# Side-chain replacements in a minibinder against phosphoadenosine phosphosulphate reductase

The target was a phosphoadenosine phosphosulphate reductase domain-containing protein from Enterobacterales, possibly a single domain of it.

Target sequence: MTENVQKRIKIPLGIDVLSATKLRIKKVFDVFDRITLSFSGGKDSTVMFHLVADEARRRGRKFSVLFIDWEVQYHSTITHVAEMRELYTDCTEDFYWICLPLTTVNGVSAIQPEWIAWERNADWIRNPPDGAITDYEHFPFYQYGMTFESFIPAFNKWFSAGEPSAIMVGIRTDES

Starting 65-residue minibinder: QAKVSIIIIIPKLQNDDDDKKGPLTFKEIFRLIKKLKKAKDPKEIERLVKRLNTSPFVQVLRHKQ

Backbone model:
């Protein structure tokens, strides 16, 4: 079997994944009225943002975005997130830019196994951008220093408000 | 009329292997969600919620008073 024959009959992996992702996004818009994209500012979530925005524009619909800002993000990442926010104001309803104290595991530090972003009364690496959510009472479910793993389900429940809702995530579902 | 919140995780740019990590494919998940949206019988709603929650890609939350 020659390489040319195999290439002609095989769908490239990226094209298969892209087509499957687009189809799933279309089904989400068909089924749900309230839609949130969880955006990390990374490459894969950026592709998802573009795909979701393209579908929303095609339908004349809007979606919301959730961005957890961990304070320690590179400046270029923060600039990118702000640019994506501006690029898609026509099809985004709410852009939840979270600069709230959230606790997570410090995976590489043996000295401090847990750390908290935006710690109260600490010197922050940078200031929250304009429009970021910094008010501890903004969400009724928020408690100071709650874990990321507790925040996401609570946000999803709050956002849903008892209606069917979809959260679209451009994240890896395995680590292989 | 069911008072549920449905959270679905769409894998980023990944192949069909993610579908096989649970007992339900995405095609089955969307079909069950459509049934859940129309369901009125409390027993059917409970069955659909339990079945959907077997998937790592879906979480159905029932709302309380």

The target's site comprised a strand from Ser165 to Ile171, the loops flanking it, and neighboring helices bearing Arg24, Val28, Asp44 and Met48. All structures and binding outcomes described here were computed, and none was measured. Each candidate was made from the best design so far, the current lead, and compared with it.

## The binder's helices and loops

The first candidate changed phenylalanine 26 to methionine and histidine 63 to phenylalanine. Phe26 had rested against target Arg24, and His63 against target Lys157 and Gly162. The candidate was predicted to bind less strongly than the starting design. It could not be placed reliably on the target, and neither replacement could be blamed alone.

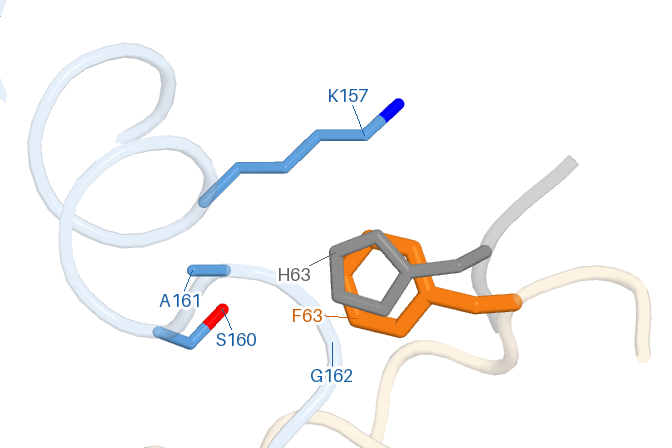
Histidine 63 to phenylalanine, with the old side chain gray, the new one orange, and target residues including Lys157 and Gly162 blue. These views use one predicted model apiece and draw its polar contacts as dashes; a bond that most other predictions lack is treated as absent in the text.

Glutamine 14 to asparagine shortened a loop residue that had grazed target Val17, Arg24 and Thr173. The predicted effect was about neutral, and the replacement was not kept. Asn14 formed a hydrogen bond to target Arg24, apparently without net benefit as nearby contacts shifted.

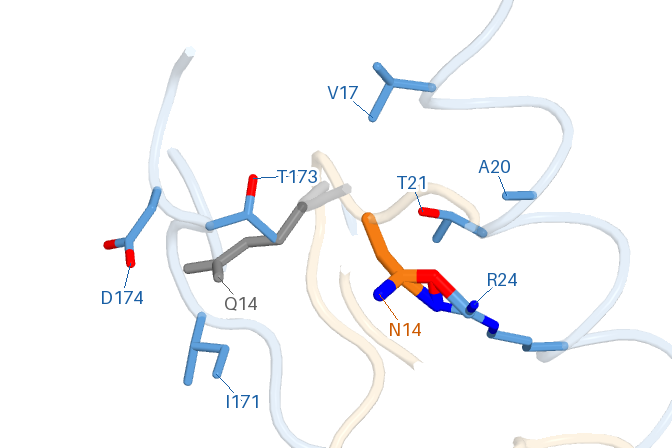
Glutamine 14 to asparagine, with target Val17, Arg24 and Thr173.

Lysine 21 to arginine altered a first-helix residue with no persistent target contact. The modelled binder appeared to bind about as tightly, and the current lead stayed. Arg21 likewise found no steady partner, consistent with a charge-preserving exchange at the periphery.

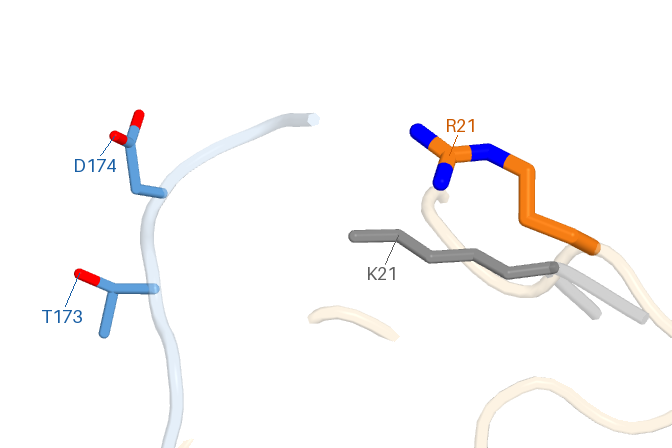
Lysine 21 to arginine, with target Thr173 and Asp174.

Lysine 37 to alanine truncated a second-helix residue that had hydrogen-bonded to the backbone of target Val31. With it in place, the target was predicted to be engaged less well. No dependable complex emerged, but alanine's side chain cannot supply that bond, a plausible cause.

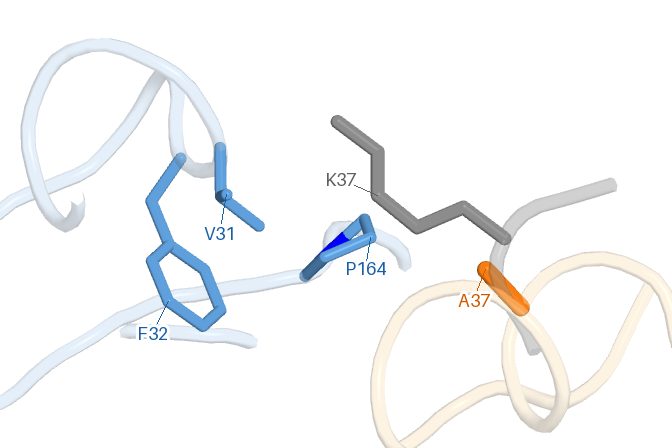
Lysine 37 to alanine, with target Val31, Phe32 and Pro164.

Lysine 12 to serine changed a loop residue that had touched target Asp44, Gly170 and Ile171, forming a salt bridge with Asp44 and a backbone hydrogen bond with Ile171. Its computed effect was to reduce binding. The binder's placement became uncertain; the loss of either lysine's charge or its long aliphatic stem could have contributed.

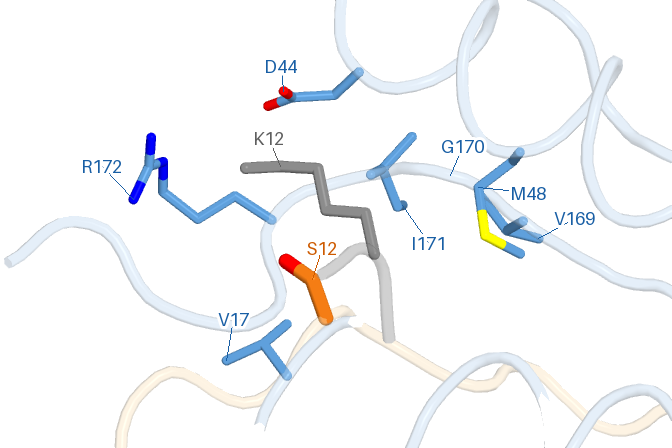
Lysine 12 to serine, overlaid on the earlier design's pose, with target Asp44, Ile171 and Arg172.

Phenylalanine 30 to alanine removed a second-helix ring that had lain against target Lys27 and Val28. This candidate was predicted to bind far less strongly than the current lead. No reliable arrangement was found, and a methyl group probably could not cover that surface.

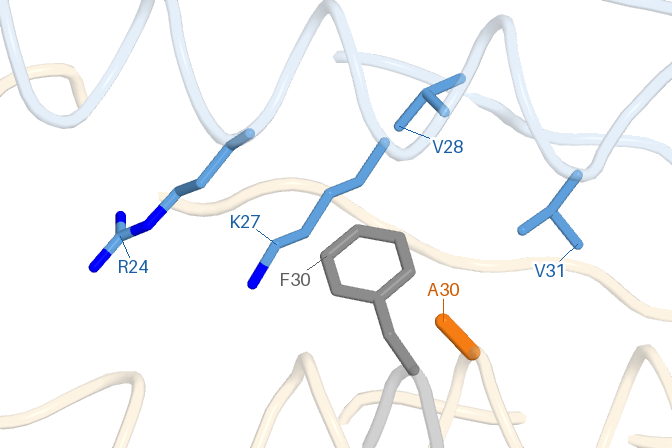
Phenylalanine 30 to alanine, with target Lys27, Val28 and Val31.

Phenylalanine 30 to tyrosine added a hydroxyl to the same ring beside target Lys27 and Val28. The predicted effect was unfavorable. Its contacts could not be assigned, though a polar group may have been costly to bury there.

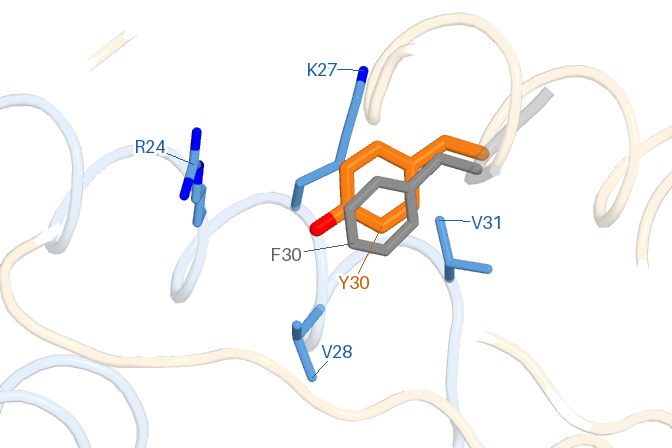
Phenylalanine 30 to tyrosine, with target Lys27, Val28 and Val31.

## The binder's first strand and its surroundings

Isoleucine 6 to phenylalanine enlarged a first-strand residue that had touched target Phe32. The modelled binder appeared to bind more tightly and became the current lead. Phe6 kept that contact and formed backbone hydrogen bonds with target Ser165 and Ile167. Binder Ile8 also paired with target Ile167 and Val169, and binder Ser5 bonded to target Asn156, although some packing elsewhere was lost. The ring may have seated the strands together more closely.

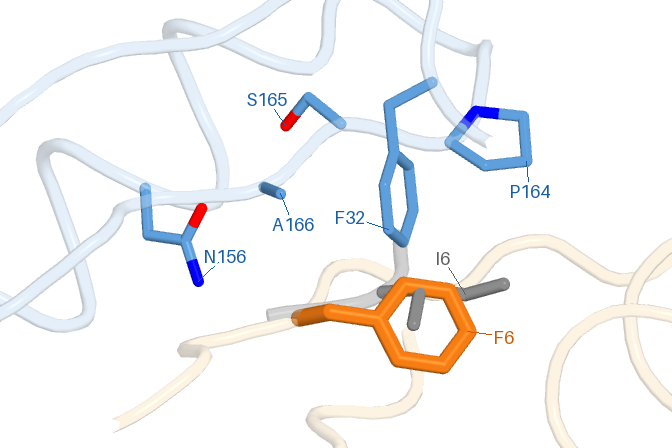
Isoleucine 6 to phenylalanine, with target Phe32, Asn156 and Ser165.

Glutamine 14 to glycine was combined with histidine 63 to phenylalanine. Gln14 had brushed target Val17, and His63 had leaned on target Lys157. The target was predicted to be engaged far worse than by the current lead. The complex was poorly defined, and added loop flexibility could not be separated from the change at position 63.

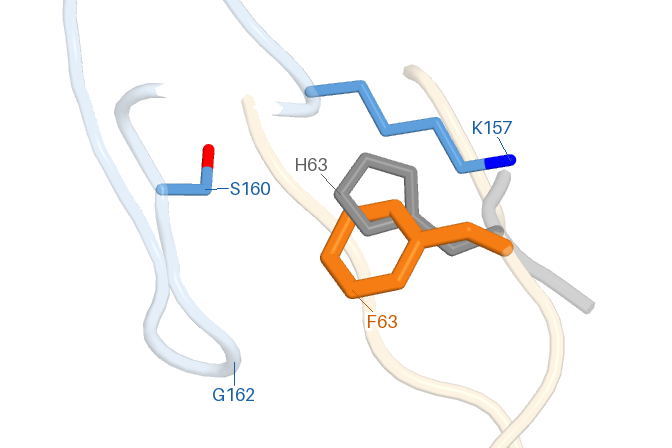
Histidine 63 to phenylalanine, with target Lys157, Ser160 and Gly162.

Isoleucine 10 to serine changed a strand residue that had contacted target Thr21 and Met48 and paired with the backbone of target Val169 and Ile171. The replacement reduced predicted binding. Ser10 only skimmed Val169, and binder Lys12 lost its salt bridge and backbone bond, suggesting that isoleucine had anchored this end of the strand.

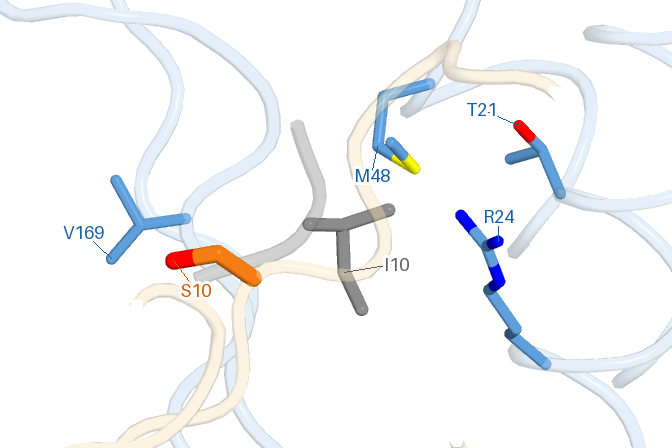
Isoleucine 10 to serine, with target Thr21, Met48 and Val169.

Isoleucine 8 to tyrosine altered the residue whose backbone had paired with target Ile167 and Val169. Computed binding was much weaker than that of the current lead. No trustworthy placement resulted; the larger ring may have crowded the space near target Phe32 and Ala166.

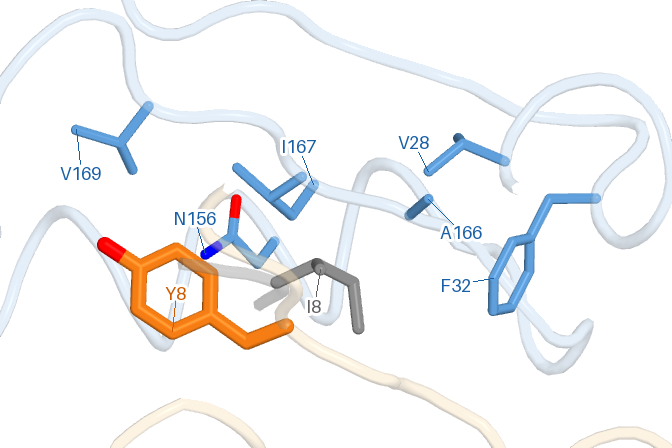
Isoleucine 8 to tyrosine, with target Phe32, Ala166, Ile167 and Val169.

Phenylalanine 30 to glutamine put an amide where the ring had met target Lys27 and Val28. The predicted effect was strongly unfavorable. The binding geometry was unresolved, but together with alanine and tyrosine, the result suggested a preference for a large, wholly nonpolar side chain.

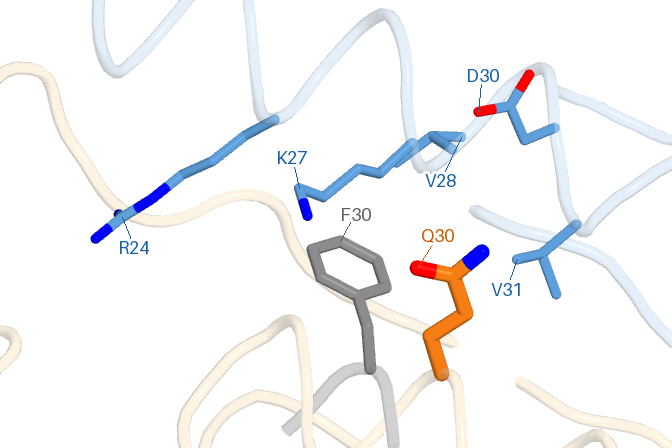
Phenylalanine 30 to glutamine, with target Lys27, Val28 and Val31.

Phenylalanine 26 to glutamine replaced the ring lying against target Arg24. In the prediction, the binder appeared to bind less tightly. Gln26 still touched Arg24, so the contacts alone did not explain the loss; an aromatic face may suit arginine's flat guanidinium group better.

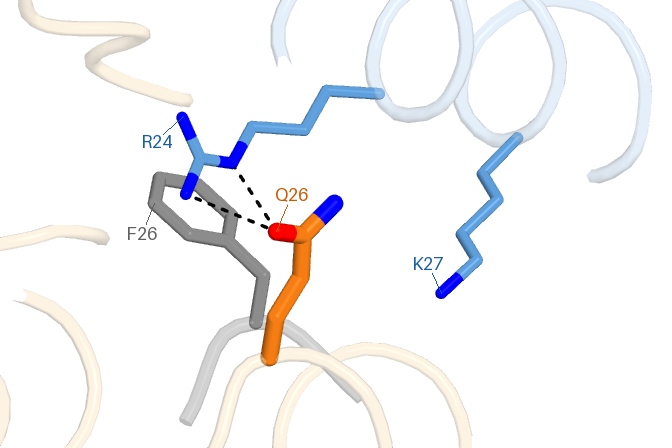
Phenylalanine 26 to glutamine, with target Arg24 and Lys27.

Valine 4 to isoleucine enlarged a strand residue in marginal contact with target Glu163, Pro164 and Ser165. The target was predicted to be engaged less well. Ile4 still grazed Pro164 and Ser165, leaving no clear explanation in the contacts.

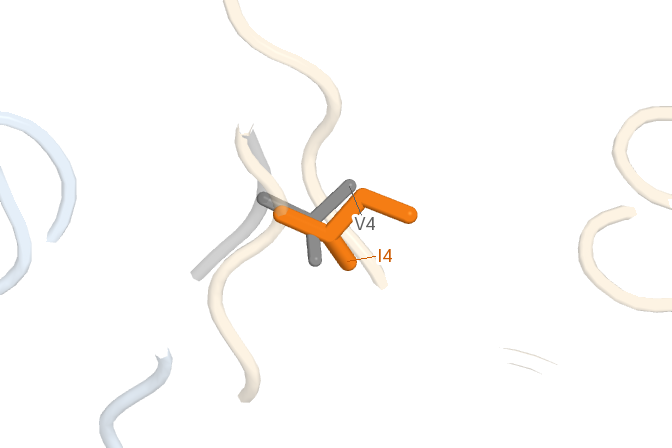
Valine 4 to isoleucine, with no target residue near enough to draw.

Valine 4 to serine made the same lightly contacting position small and polar. This sharply reduced predicted binding, and no dependable complex was obtained. Since isoleucine also fared worse, valine's size and strand preference may both have supported the binder's own fold.

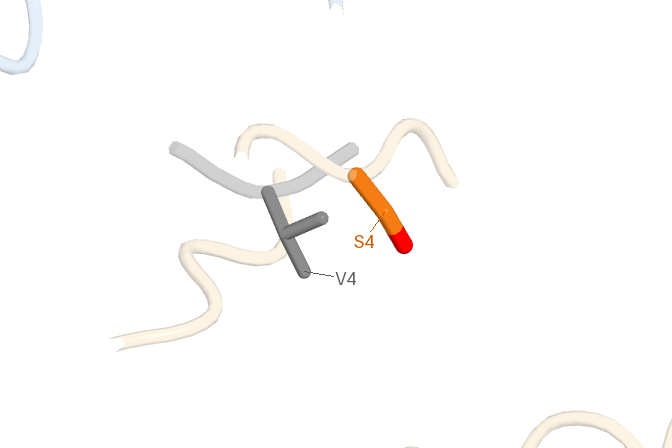
Valine 4 to serine, with no target residue within drawing range.

Lysine 21 to asparagine was paired with phenylalanine 30 to tyrosine. In the current lead, Lys21 had brushed target Thr173, and Phe30 had covered target Lys27 and Val28. The candidate was predicted to bind far less strongly, and its placement was uncertain. Tyrosine had been unfavorable alone and probably contributed, but asparagine's share was unknown.

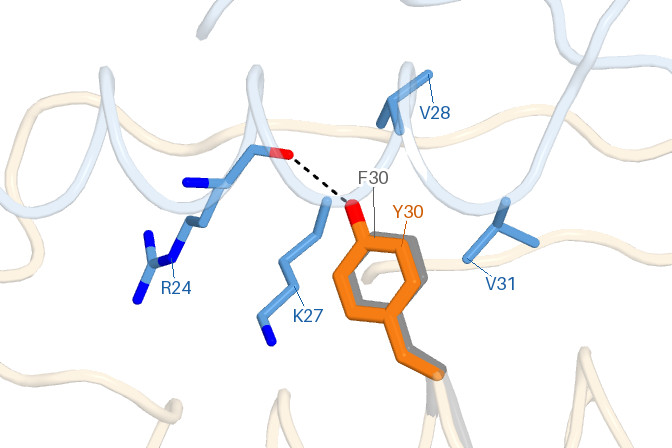
Phenylalanine 30 to tyrosine, with target Arg24, Lys27 and Val28.

## The junction of strand and loop

Lysine 12 to isoleucine removed a charge that had formed a salt bridge with target Asp44 while lying near the like-charged target Arg172. The predicted effect was strongly favorable, and this candidate became the current lead. Ile12 nestled against target Asp44 and Gly170 and kept the backbone bond to target Ile171, while the backbone of binder Pro11 gained a hydrogen bond to target Thr21. Serine had also removed the charge, so nonpolar bulk was a likelier explanation than relief of repulsion alone.

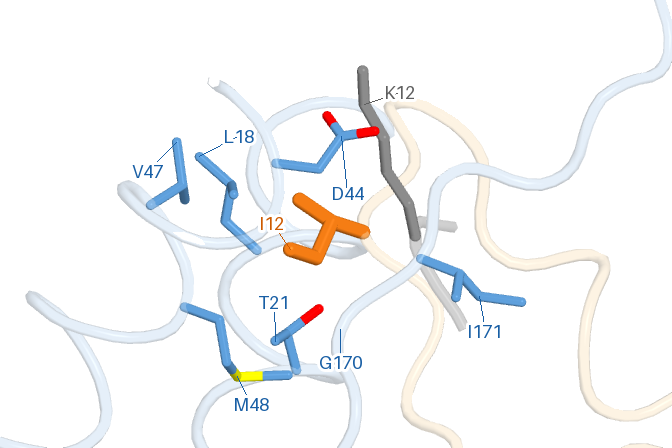
Lysine 12 to isoleucine, with target Asp44, Val47, Met48, Gly170 and Ile171.

Isoleucine 9 to phenylalanine accompanied leucine 13 to asparagine. Ile9, in the strand, had touched target Ile171, and Leu13, in the loop, target Val17 and Thr173. The modelled binder appeared to bind more tightly, and both replacements were kept. Phe9 spanned target Val169 and Ile171, while Asn13 contacted target Arg172 and hydrogen-bonded to the backbone and side chain of target Thr173. The backbones of binder Pro11 and Gln14 gained bonds to target Arg24, although binder Ile10 and Ile12 lost some packing. Broader nonpolar coverage, new hydrogen bonds or both could have been responsible.

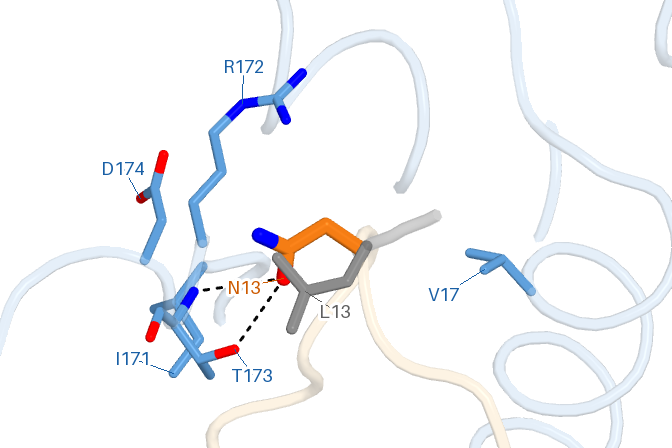
Leucine 13 to asparagine, with target Val17, Arg172 and Thr173.

## The interface as a whole

The best design overall carried Phe6, Phe9, Ile12 and Asn13. It was predicted to bind far better than the starting design, with a confidently modelled interface.

Final sequence: QAKVSFIIFIPINQNDDDDKKGPLTFKEIFRLIKKLKKAKDPKEIERLVKRLNTSPFVQVLRHKQ

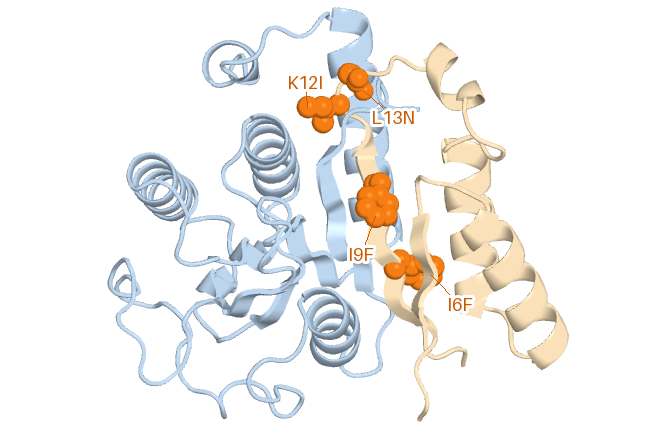
The final complex, with the target pale blue, the binder pale orange, and side chains that differ from the start as orange spheres.

The predictions favored a binder strand paired with target Ser165 to Ile171 and supported by nonpolar side chains: phenylalanine at position 6 against target Phe32, isoleucine at 8, and isoleucines at 10 and 12 near target Met48. Phenylalanine at 9 and hydrogen-bonding asparagine at 13 were favored as a pair. On the binder's second helix, the preference was for phenylalanines at 26 and 30 against target Arg24, Lys27 and Val28, and for lysine at 37 reaching the backbone of target Val31.

The predictions disfavored serine at binder positions 4, 10 and 12, isoleucine in place of Val4, tyrosine at 8 or 30, glutamine at 26 or 30, and alanine at 30 or 37. Phenylalanine at 63 appeared only in unfavorable pairs, so its own effect remained uncertain. Overall, they favored well-fitted nonpolar side chains around the paired backbones, even at the cost of a salt bridge, with polar contacts at the edges.